User: The target is the putative Se/S carrier protein-like domain-containing protein from Eubacteriales.

Target sequence: MPYQETFDILSFRSRQHALHFAQILQDQGIPTQVMSTPKEVAVGCGLSLRFSPYMTGRILPLCRQYNTPVIGCYHVARMGANTIITRIPL

Starting nanobody, numbered sequentially along the chain: QVQLVESGGGLVQAGGSLRLSCAASGFTVIDYNMAWFRRAPGKEREFVAAISAGKNVMFYTDSVKGRFTISRDHAKNTVSLQMNSLRPEDTAVYYCAAGRGDSVSFDEDGWDYWGQGTRVTVSA

Predicted complex (target, then binder):
């Protein structure tokens, strides 16, 4: 565990959309963390929401329900010096 | 003058393996984002895998995750794609691509240099 980490991110086209959706998720009790978009995948506003992969099945339907403009959804796995990023279909 | 040359394509049965190689000249592969794209008959060219410049950050499309591995060899100045558990839907011409910048693009328009491609055919 100390050198292995997995999480999902949802990256946004604008700061307003990122912060608004973050509030929607918090109101529904879904844990998320606002963070700077990792520059390896960054285009756009530079904000993303980080969350547990277990929550992605709840988060993506909400994203569609609210028509939130997103750049993409990614699964991130880090093991030591290696990072593996998989694009999750929206 | 930048050049990318793919090799290693061929005919293989489903469940088999192939290793593609991309030889680069005119630049050092560790300094560039490097990618593999593919074009299946009748389809647009699509992203397969990439590795970021100077880092061990690897990217995969969902359909190849766990089956394909991208790597680079600084000494040989090459990028490789190890393709395991091949399926007929992996049949395509595979292209090596290179680009500079801080981020990897999943779209073909985000890449500056391309090879001519190597054909992979996976039979049932």
């Amino acid at each position: 565990m100390p050198y292995q980490e997995t999480f999902d991110i949802l990256s946004f086209r604008s700061r307003q959309h990122a912060l608004h959706f973050a509030q929607i998720l918090q109101d529904q009790g879904i844990p998320t963390q606002v963070m700077s978009t990792p520059k390896e995948v960054a285009v756009g506003c530079g904000l993303s929401l980080r969350f547990s992969p277990y929550m992605t099945g709840r988060i993506l339907p909400l994203c569609r329900q609210y028509n939130t403009p997103v750049i993409g959804c990614y699964h991130v796995a880090r093991m030591g010096a290696n990072t593996i990023i998989t694009r999750i279909p929206l | 003058q930048v050049q990318l040359v793919e090799s290693g394509g061929g005919l293989v049965q489903a469940g088999g393996s192939l290793r593609l190689s991309c030889a680069a000249s005119g630049f050092t592969v560790i300094d560039y984002n490097m990618a593999w794209f593919r074009r299946a008959p009748g389809k647009e060219r699509e992203f397969v895998a990439a590795i970021s410049a100077g880092k061990n950050v690897m990217f995969y499309t969902d359909s190849v995750k766990g089956r394909f591995t991208i790597s680079r060899d600084h000494a040989k100045n090459t990028v490789s794609l190890q393709m395991n558990s091949l399926r007929p839907e992996d049949t395509a011409v595979y292209y090596c691509a290179a680009g500079r910048g801080d981020s990897v693009s999943f779209d073909e328009d985000g890449w500056d240099y391309w090879g001519q491609g190597t054909r992979v055919t996976v039979s049932a």

Expert: Every structure and every effect on binding described here is a computed prediction, not a measurement.

User: The first step changes the binder's V to F at position 104, in CDR3. What happens?

Expert: V104 makes a backbone hydrogen bond with target E40. The variant ranks lower, so the starting design remains the parent. F104 has no steady contact with the target, which suggests that this version of the loop cannot place the larger ring and keep the bond.

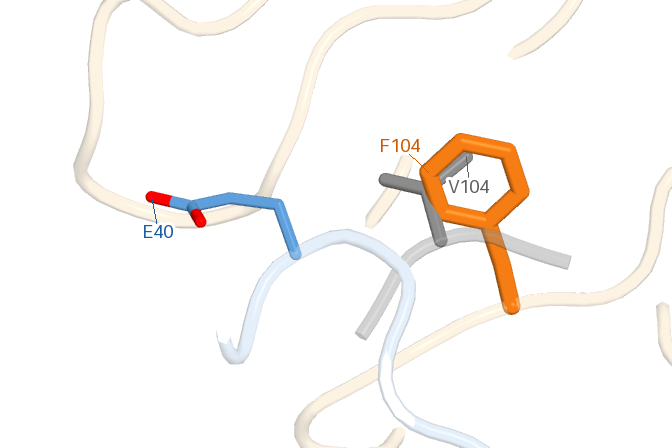
V to F at position 104 near target E40, with the old side chain gray, the new one orange and the target blue. Only one of the repeated predictions is pictured each time, with dashes for its possible hydrogen bonds; the text goes by what most predictions agree on, which may be fewer bonds.

User: What about V to T at position 57, in CDR2, with S to N at position 103?

Expert: V57 packs against target E40, T83 and I85, and S103 against E40. Predicted affinity decreases sharply, and the parent stays. The variant has no reliable placement on the target, so contacts cannot show which mutation is responsible.

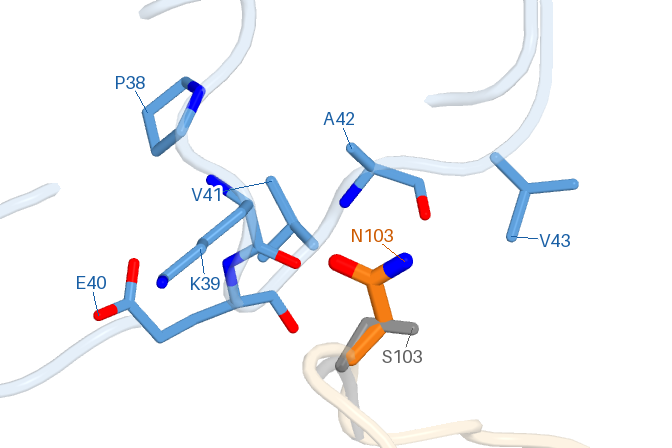
S to N at position 103, overlaid on the parent's pose beside target P38 through V43.

User: Next is D to E at position 102.

Expert: D102 only grazes target K39 and E40. This variant ranks higher and becomes the parent. E102 touches the same pair just as lightly, but neighboring S103 gains packing against target A42. The longer side chain may help indirectly, by adjusting how CDR3 sits.

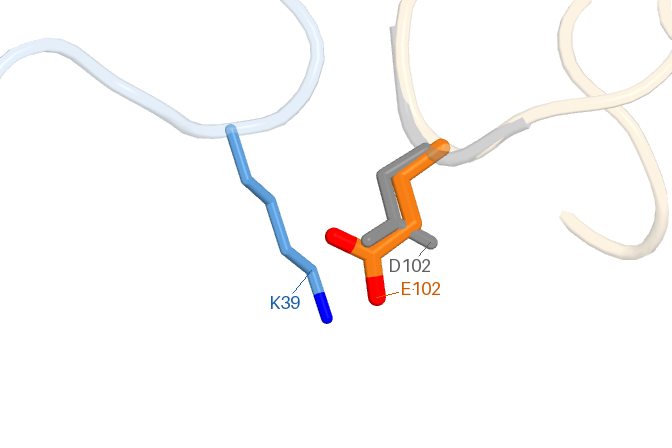
D to E at position 102, with target K39.

User: How about M to Y at position 58, S to F at position 103 and V to R at position 104?

Expert: M58 lies against target N82 and makes backbone hydrogen bonds with T83 and I85. S103 contacts target E40 and A42, and V104 has its backbone bond to E40. The ranking is essentially unchanged, so the parent is kept. Y58 adds packing against target I84, but F103 and R104 only brush the target. The binder also loses K55's salt bridge to target E40 and N56's hydrogen bond to target N82, so gains and losses may cancel.

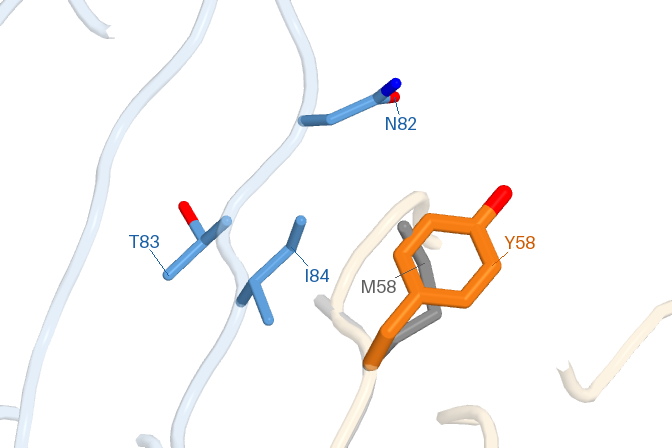
M to Y at position 58, with target N82, T83 and I84.

User: And S to G at position 103, alone?

Expert: S103 rests on target E40 and A42. With glycine, the design ranks far lower and is dropped. No dependable complex is predicted. Removing the side chain plausibly costs that packing and leaves CDR3 too flexible.

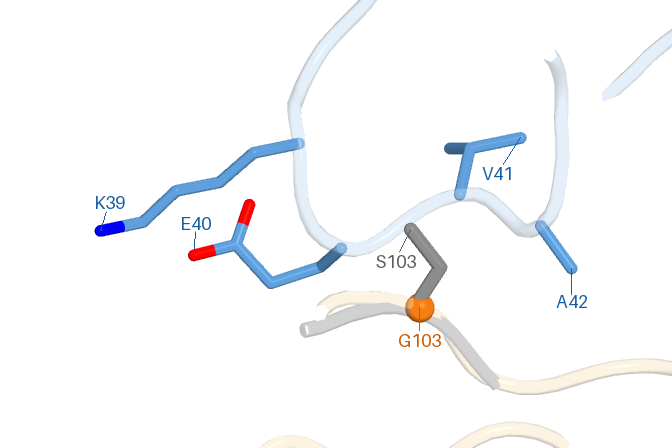
S to G at position 103, superimposed on the parent's pose near target K39 through A42.

User: What follows from F to M at position 59, E to Y at position 102 and S to M at position 105?

Expert: F59 packs against target E40 and I85, E102 skims target K39 and E40, and S105 has no consistent partner. There is a large decrease in predicted affinity, and the parent stands. The binding position becomes uncertain. Losing the ring at 59 could contribute, but the three mutations cannot be separated.

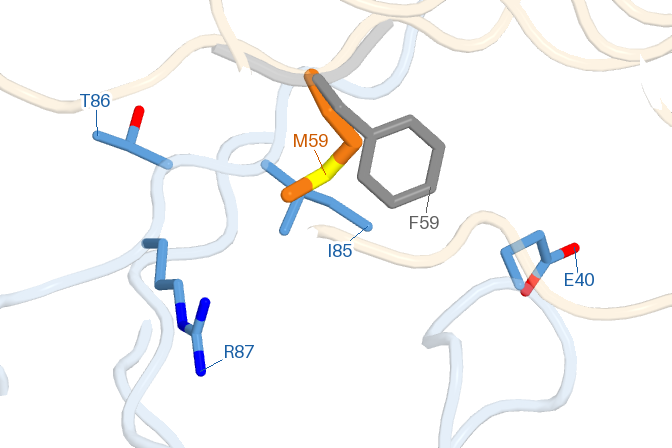
F to M at position 59, laid over the parent's pose with target E40, I85, T86 and R87.

User: The next step combines V to T at position 57, M to L at position 58 and V to F at position 104.

Expert: V57 touches target E40, T83 and I85, M58 touches target N82, and V104 bonds to the backbone of target E40. The combination ranks lower and is not kept. T57 retains valine's contacts, and L58 keeps the backbone bonds while packing against target I84 instead of N82. F104 loses the E40 bond, as in the first step, making it a plausible contributor.

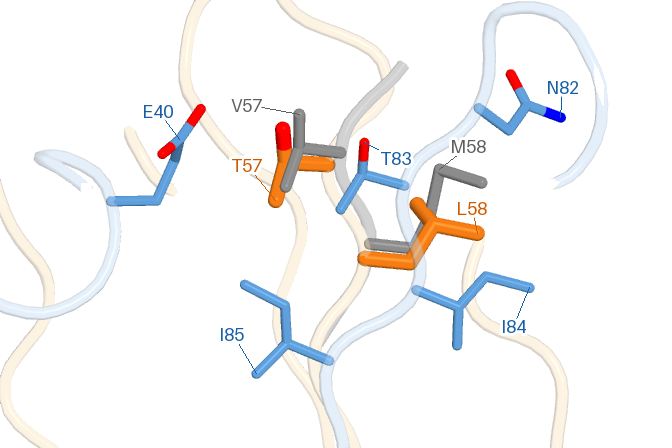
M to L at position 58 and V to T at position 57, with target E40 and N82 through I85.

User: What does F to Q at position 59 do?

Expert: The ring of F59 sits against target E40 and I85. Predicted affinity decreases, so phenylalanine stays. Q59 still touches I85 and hydrogen bonds to the backbone of E40, but no longer packs against that residue. One polar bond apparently does not replace a broad hydrophobic face.

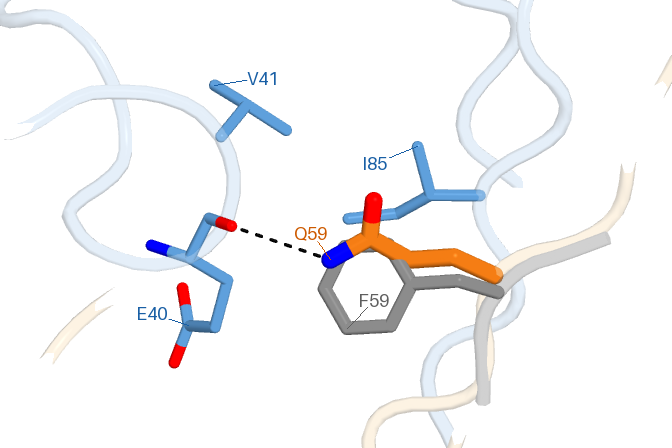
F to Q at position 59, with target E40, V41 and I85.

User: Now N to D at position 56, V to P at position 57 and S to T at position 103?

Expert: N56 packs against and hydrogen bonds to target N82, and has a backbone bond with T83. V57 contacts target E40, T83 and I85, and S103 contacts target E40 and A42. This design ranks much lower, leaving the parent in place. It has no trustworthy pose. Proline may distort the CDR2 stretch that pairs with the target's strand, though it is not tested alone.

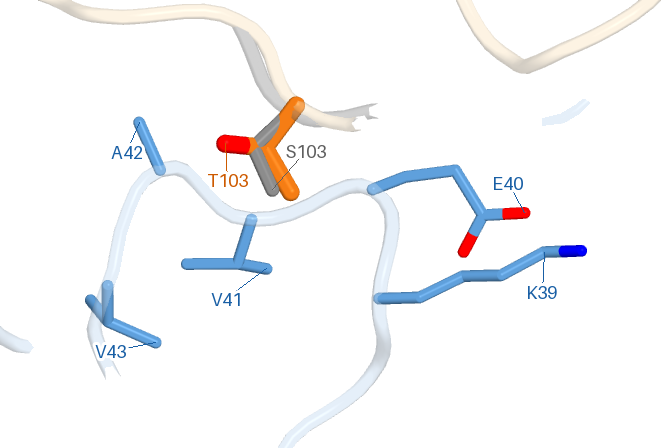
S to T at position 103, overlaid on the parent's pose near target K39 through V43.

User: And N to Y at position 56, F to R at position 59 and V to R at position 104?

Expert: N56 engages target N82 and T83, F59 covers target E40 and I85, and V104 bonds to E40. Predicted affinity decreases steeply, and none of these is carried forward. The predictions settle on no clear complex. A charge replacing the hydrophobic ring at 59 is one possible cause.

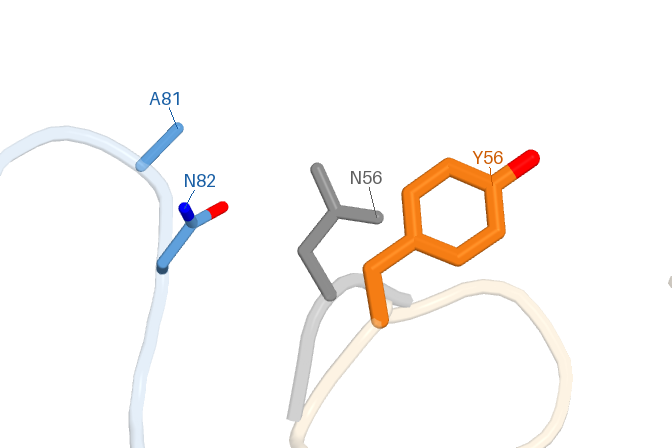
N to Y at position 56, placed on the parent's pose beside target A81 and N82.

User: What about S to K at position 52 with N to R at position 56?

Expert: S52 has no stable target contact, while N56 bonds to target N82 and T83. The pair ranks higher and gives the new parent. R56 gives up the hydrogen bond to N82, but keeps the backbone bond and packs against both target A81 and N82. K52 finds no steady partner. Arginine's longer reach may help, as may added positive charge near target E40, but neither mutation is isolated.

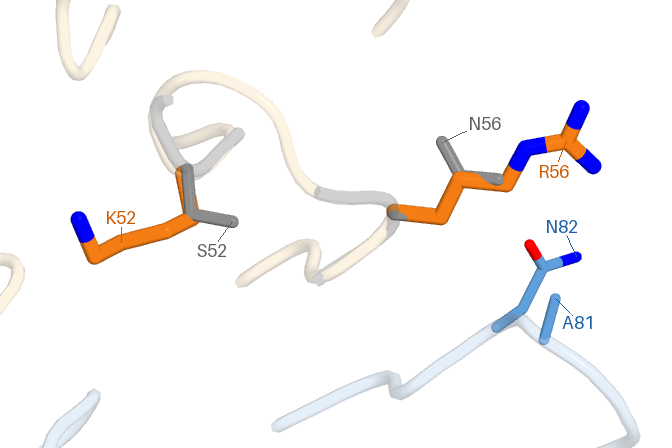
N to R at position 56 and S to K at position 52, with target A81 and N82.

User: Next come M to W at position 58, V to F at position 104 and W to Y at position 111.

Expert: M58 rests on target N82, V104 bonds to target E40, and W111 makes no regular contact. Predicted affinity increases, and all three mutations enter the parent. W58 spans target N82 and I84 with its backbone bonds intact, and binder D62 gains a backbone bond with target R87. F104 only grazes E40, and Y111 has no steady contact. Tryptophan's broad ring is a tempting explanation, although the gain belongs to the set.

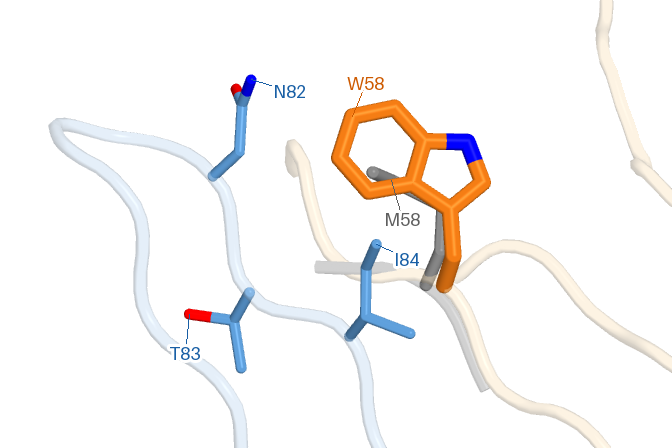
M to W at position 58, with target N82, T83 and I84.

User: How do R to L at position 56 and F to L at position 106 fare?

Expert: In this parent, R56 both packs against and hydrogen bonds to target N82, besides its backbone bond with T83. F106 lies against target Y74 and R87. The variant ranks far lower and is discarded. No reliable arrangement emerges. Leucine offers neither arginine's polar tip nor phenylalanine's flat ring, and either loss could matter.

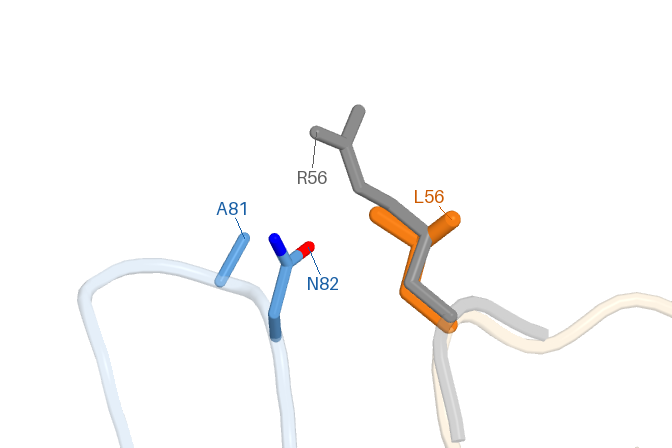
R to L at position 56, with target A81 and N82.

User: What about G to R at position 54, V to T at position 57 and D to E at position 109?

Expert: Only V57 has steady contacts, now with target E40 and T83. Predicted affinity stays about level, and the parent is retained. T57 touches the same two residues, while R54 and E109 make no lasting contact. Threonine's branched shape resembles valine's and seems tolerable here.

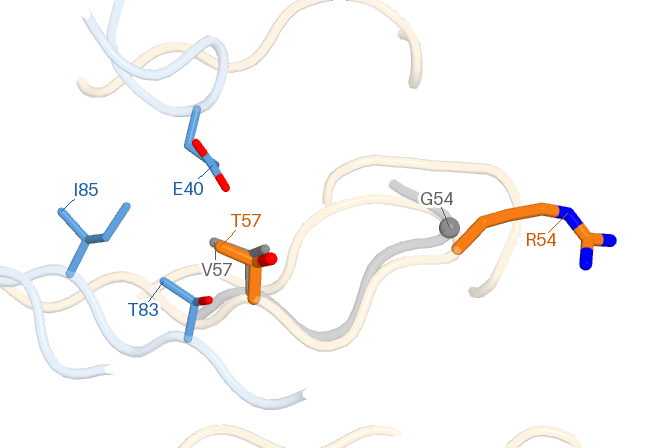
V to T at position 57 and G to R at position 54, with target E40, T83 and I85.

User: And V to N at position 57, W to Y at position 58 and F to Q at position 59?

Expert: Together, V57, W58 and F59 cover target E40 and the strand from N82 to I85. The design ranks far below the parent, which stays. Its position on the target is unresolved. Glutamine at 59 is already unfavorable alone, and making both preceding residues more polar may erode the packing further.

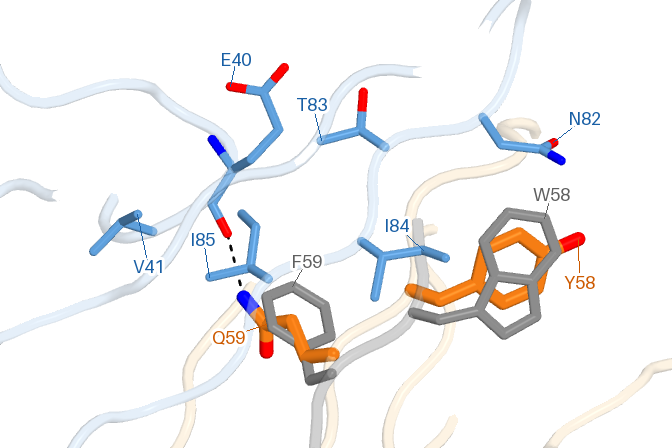
W to Y at position 58 and F to Q at position 59, with target E40, V41 and N82 through I85.

User: What happens with G to R at position 54, R to K at position 100 and S to L at position 105?

Expert: None of the three old residues touches the target consistently. The variant ranks higher and takes over as parent. The new residues make no steady contact either, but binder F104 now packs against target V41, V43 and Y74, while R56 loses its hydrogen bond to target N82. The mutations may reshape CDR3 so that the ring can settle, though which one does so is unclear.

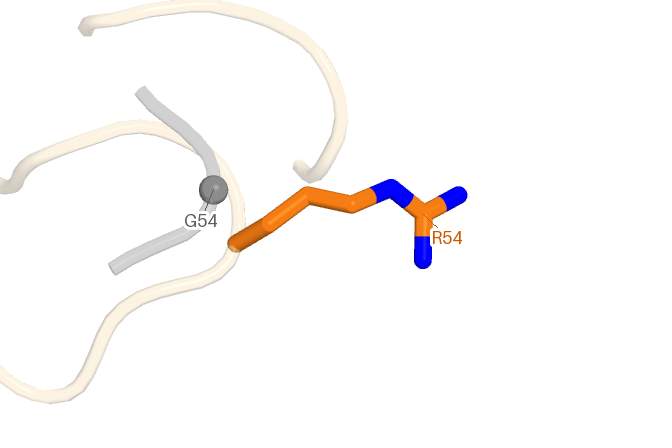
G to R at position 54, with no target residue close enough to draw.

User: What about V to G at position 57?

Expert: V57 sits against target E40 and T83. Predicted affinity decreases greatly, so valine is kept. G57 scarcely reaches T83, and binder F104 loses its packing against target V41, Y74 and R87. A new salt bridge from K52 to target E40 and a restored bond from R56 to target N82 do not compensate. Valine probably both fills space and steadies the strand, helping to position the rest of the binder.

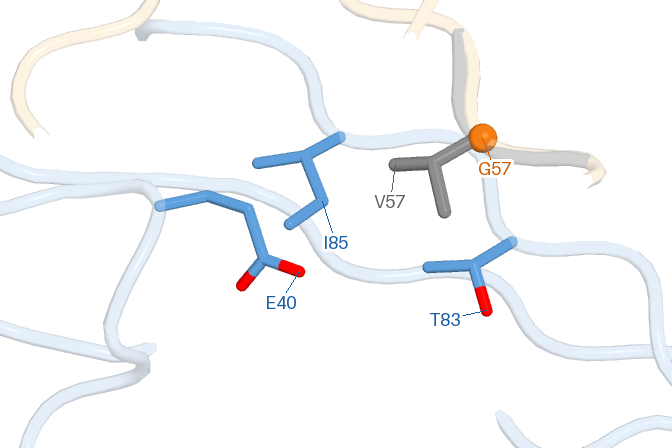
V to G at position 57, with target E40, T83 and I85.

User: Which design is best overall, and what does this target want from a binder?

Expert: The best is the parent from step 16, which ranks far higher than the start and has a confidently predicted interface.

Its sequence: QVQLVESGGGLVQAGGSLRLSCAASGFTVIDYNMAWFRRAPGKEREFVAAIKARKRVWFYTDSVKGRFTISRDHAKNTVSLQMNSLRPEDTAVYYCAAGKGESFLFDEDGYDYWGQGTRVTVSA

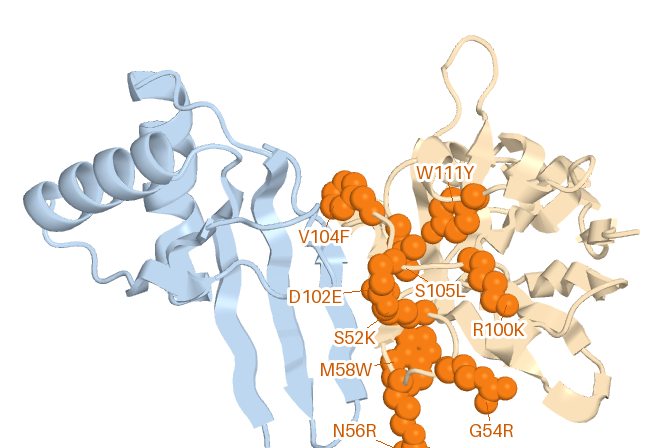
The whole final complex, with the target pale blue, the binder pale orange and side chains that differ from the start as orange spheres.

The predictions favor a binder that pairs its backbone with the target's strand. Binder R56, W58, Y60 and D62 make backbone hydrogen bonds along target T83, I85 and R87, while framework K65 rests on target T86. The favored side chains are a branched one at 57 and phenylalanine at 59, both supported by single mutations. A long arginine at 56 and a broad aromatic at 58 also suit this strand, though that evidence comes from combinations.

In CDR3, the best design sets F104 and F106 against target Y74 and R87, with F104 also reaching target V41 and V43. That ring depends on its surroundings: it ranks lower when introduced alone and packs only after other mutations. Glutamate is preferred to aspartate at 102.

The predictions argue against glycine at 57 or 103 and glutamine at 59, and less certainly against proline at 57 or leucines at 56 and 106 together. They also disfavor giving up packing for an extra hydrogen bond or salt bridge.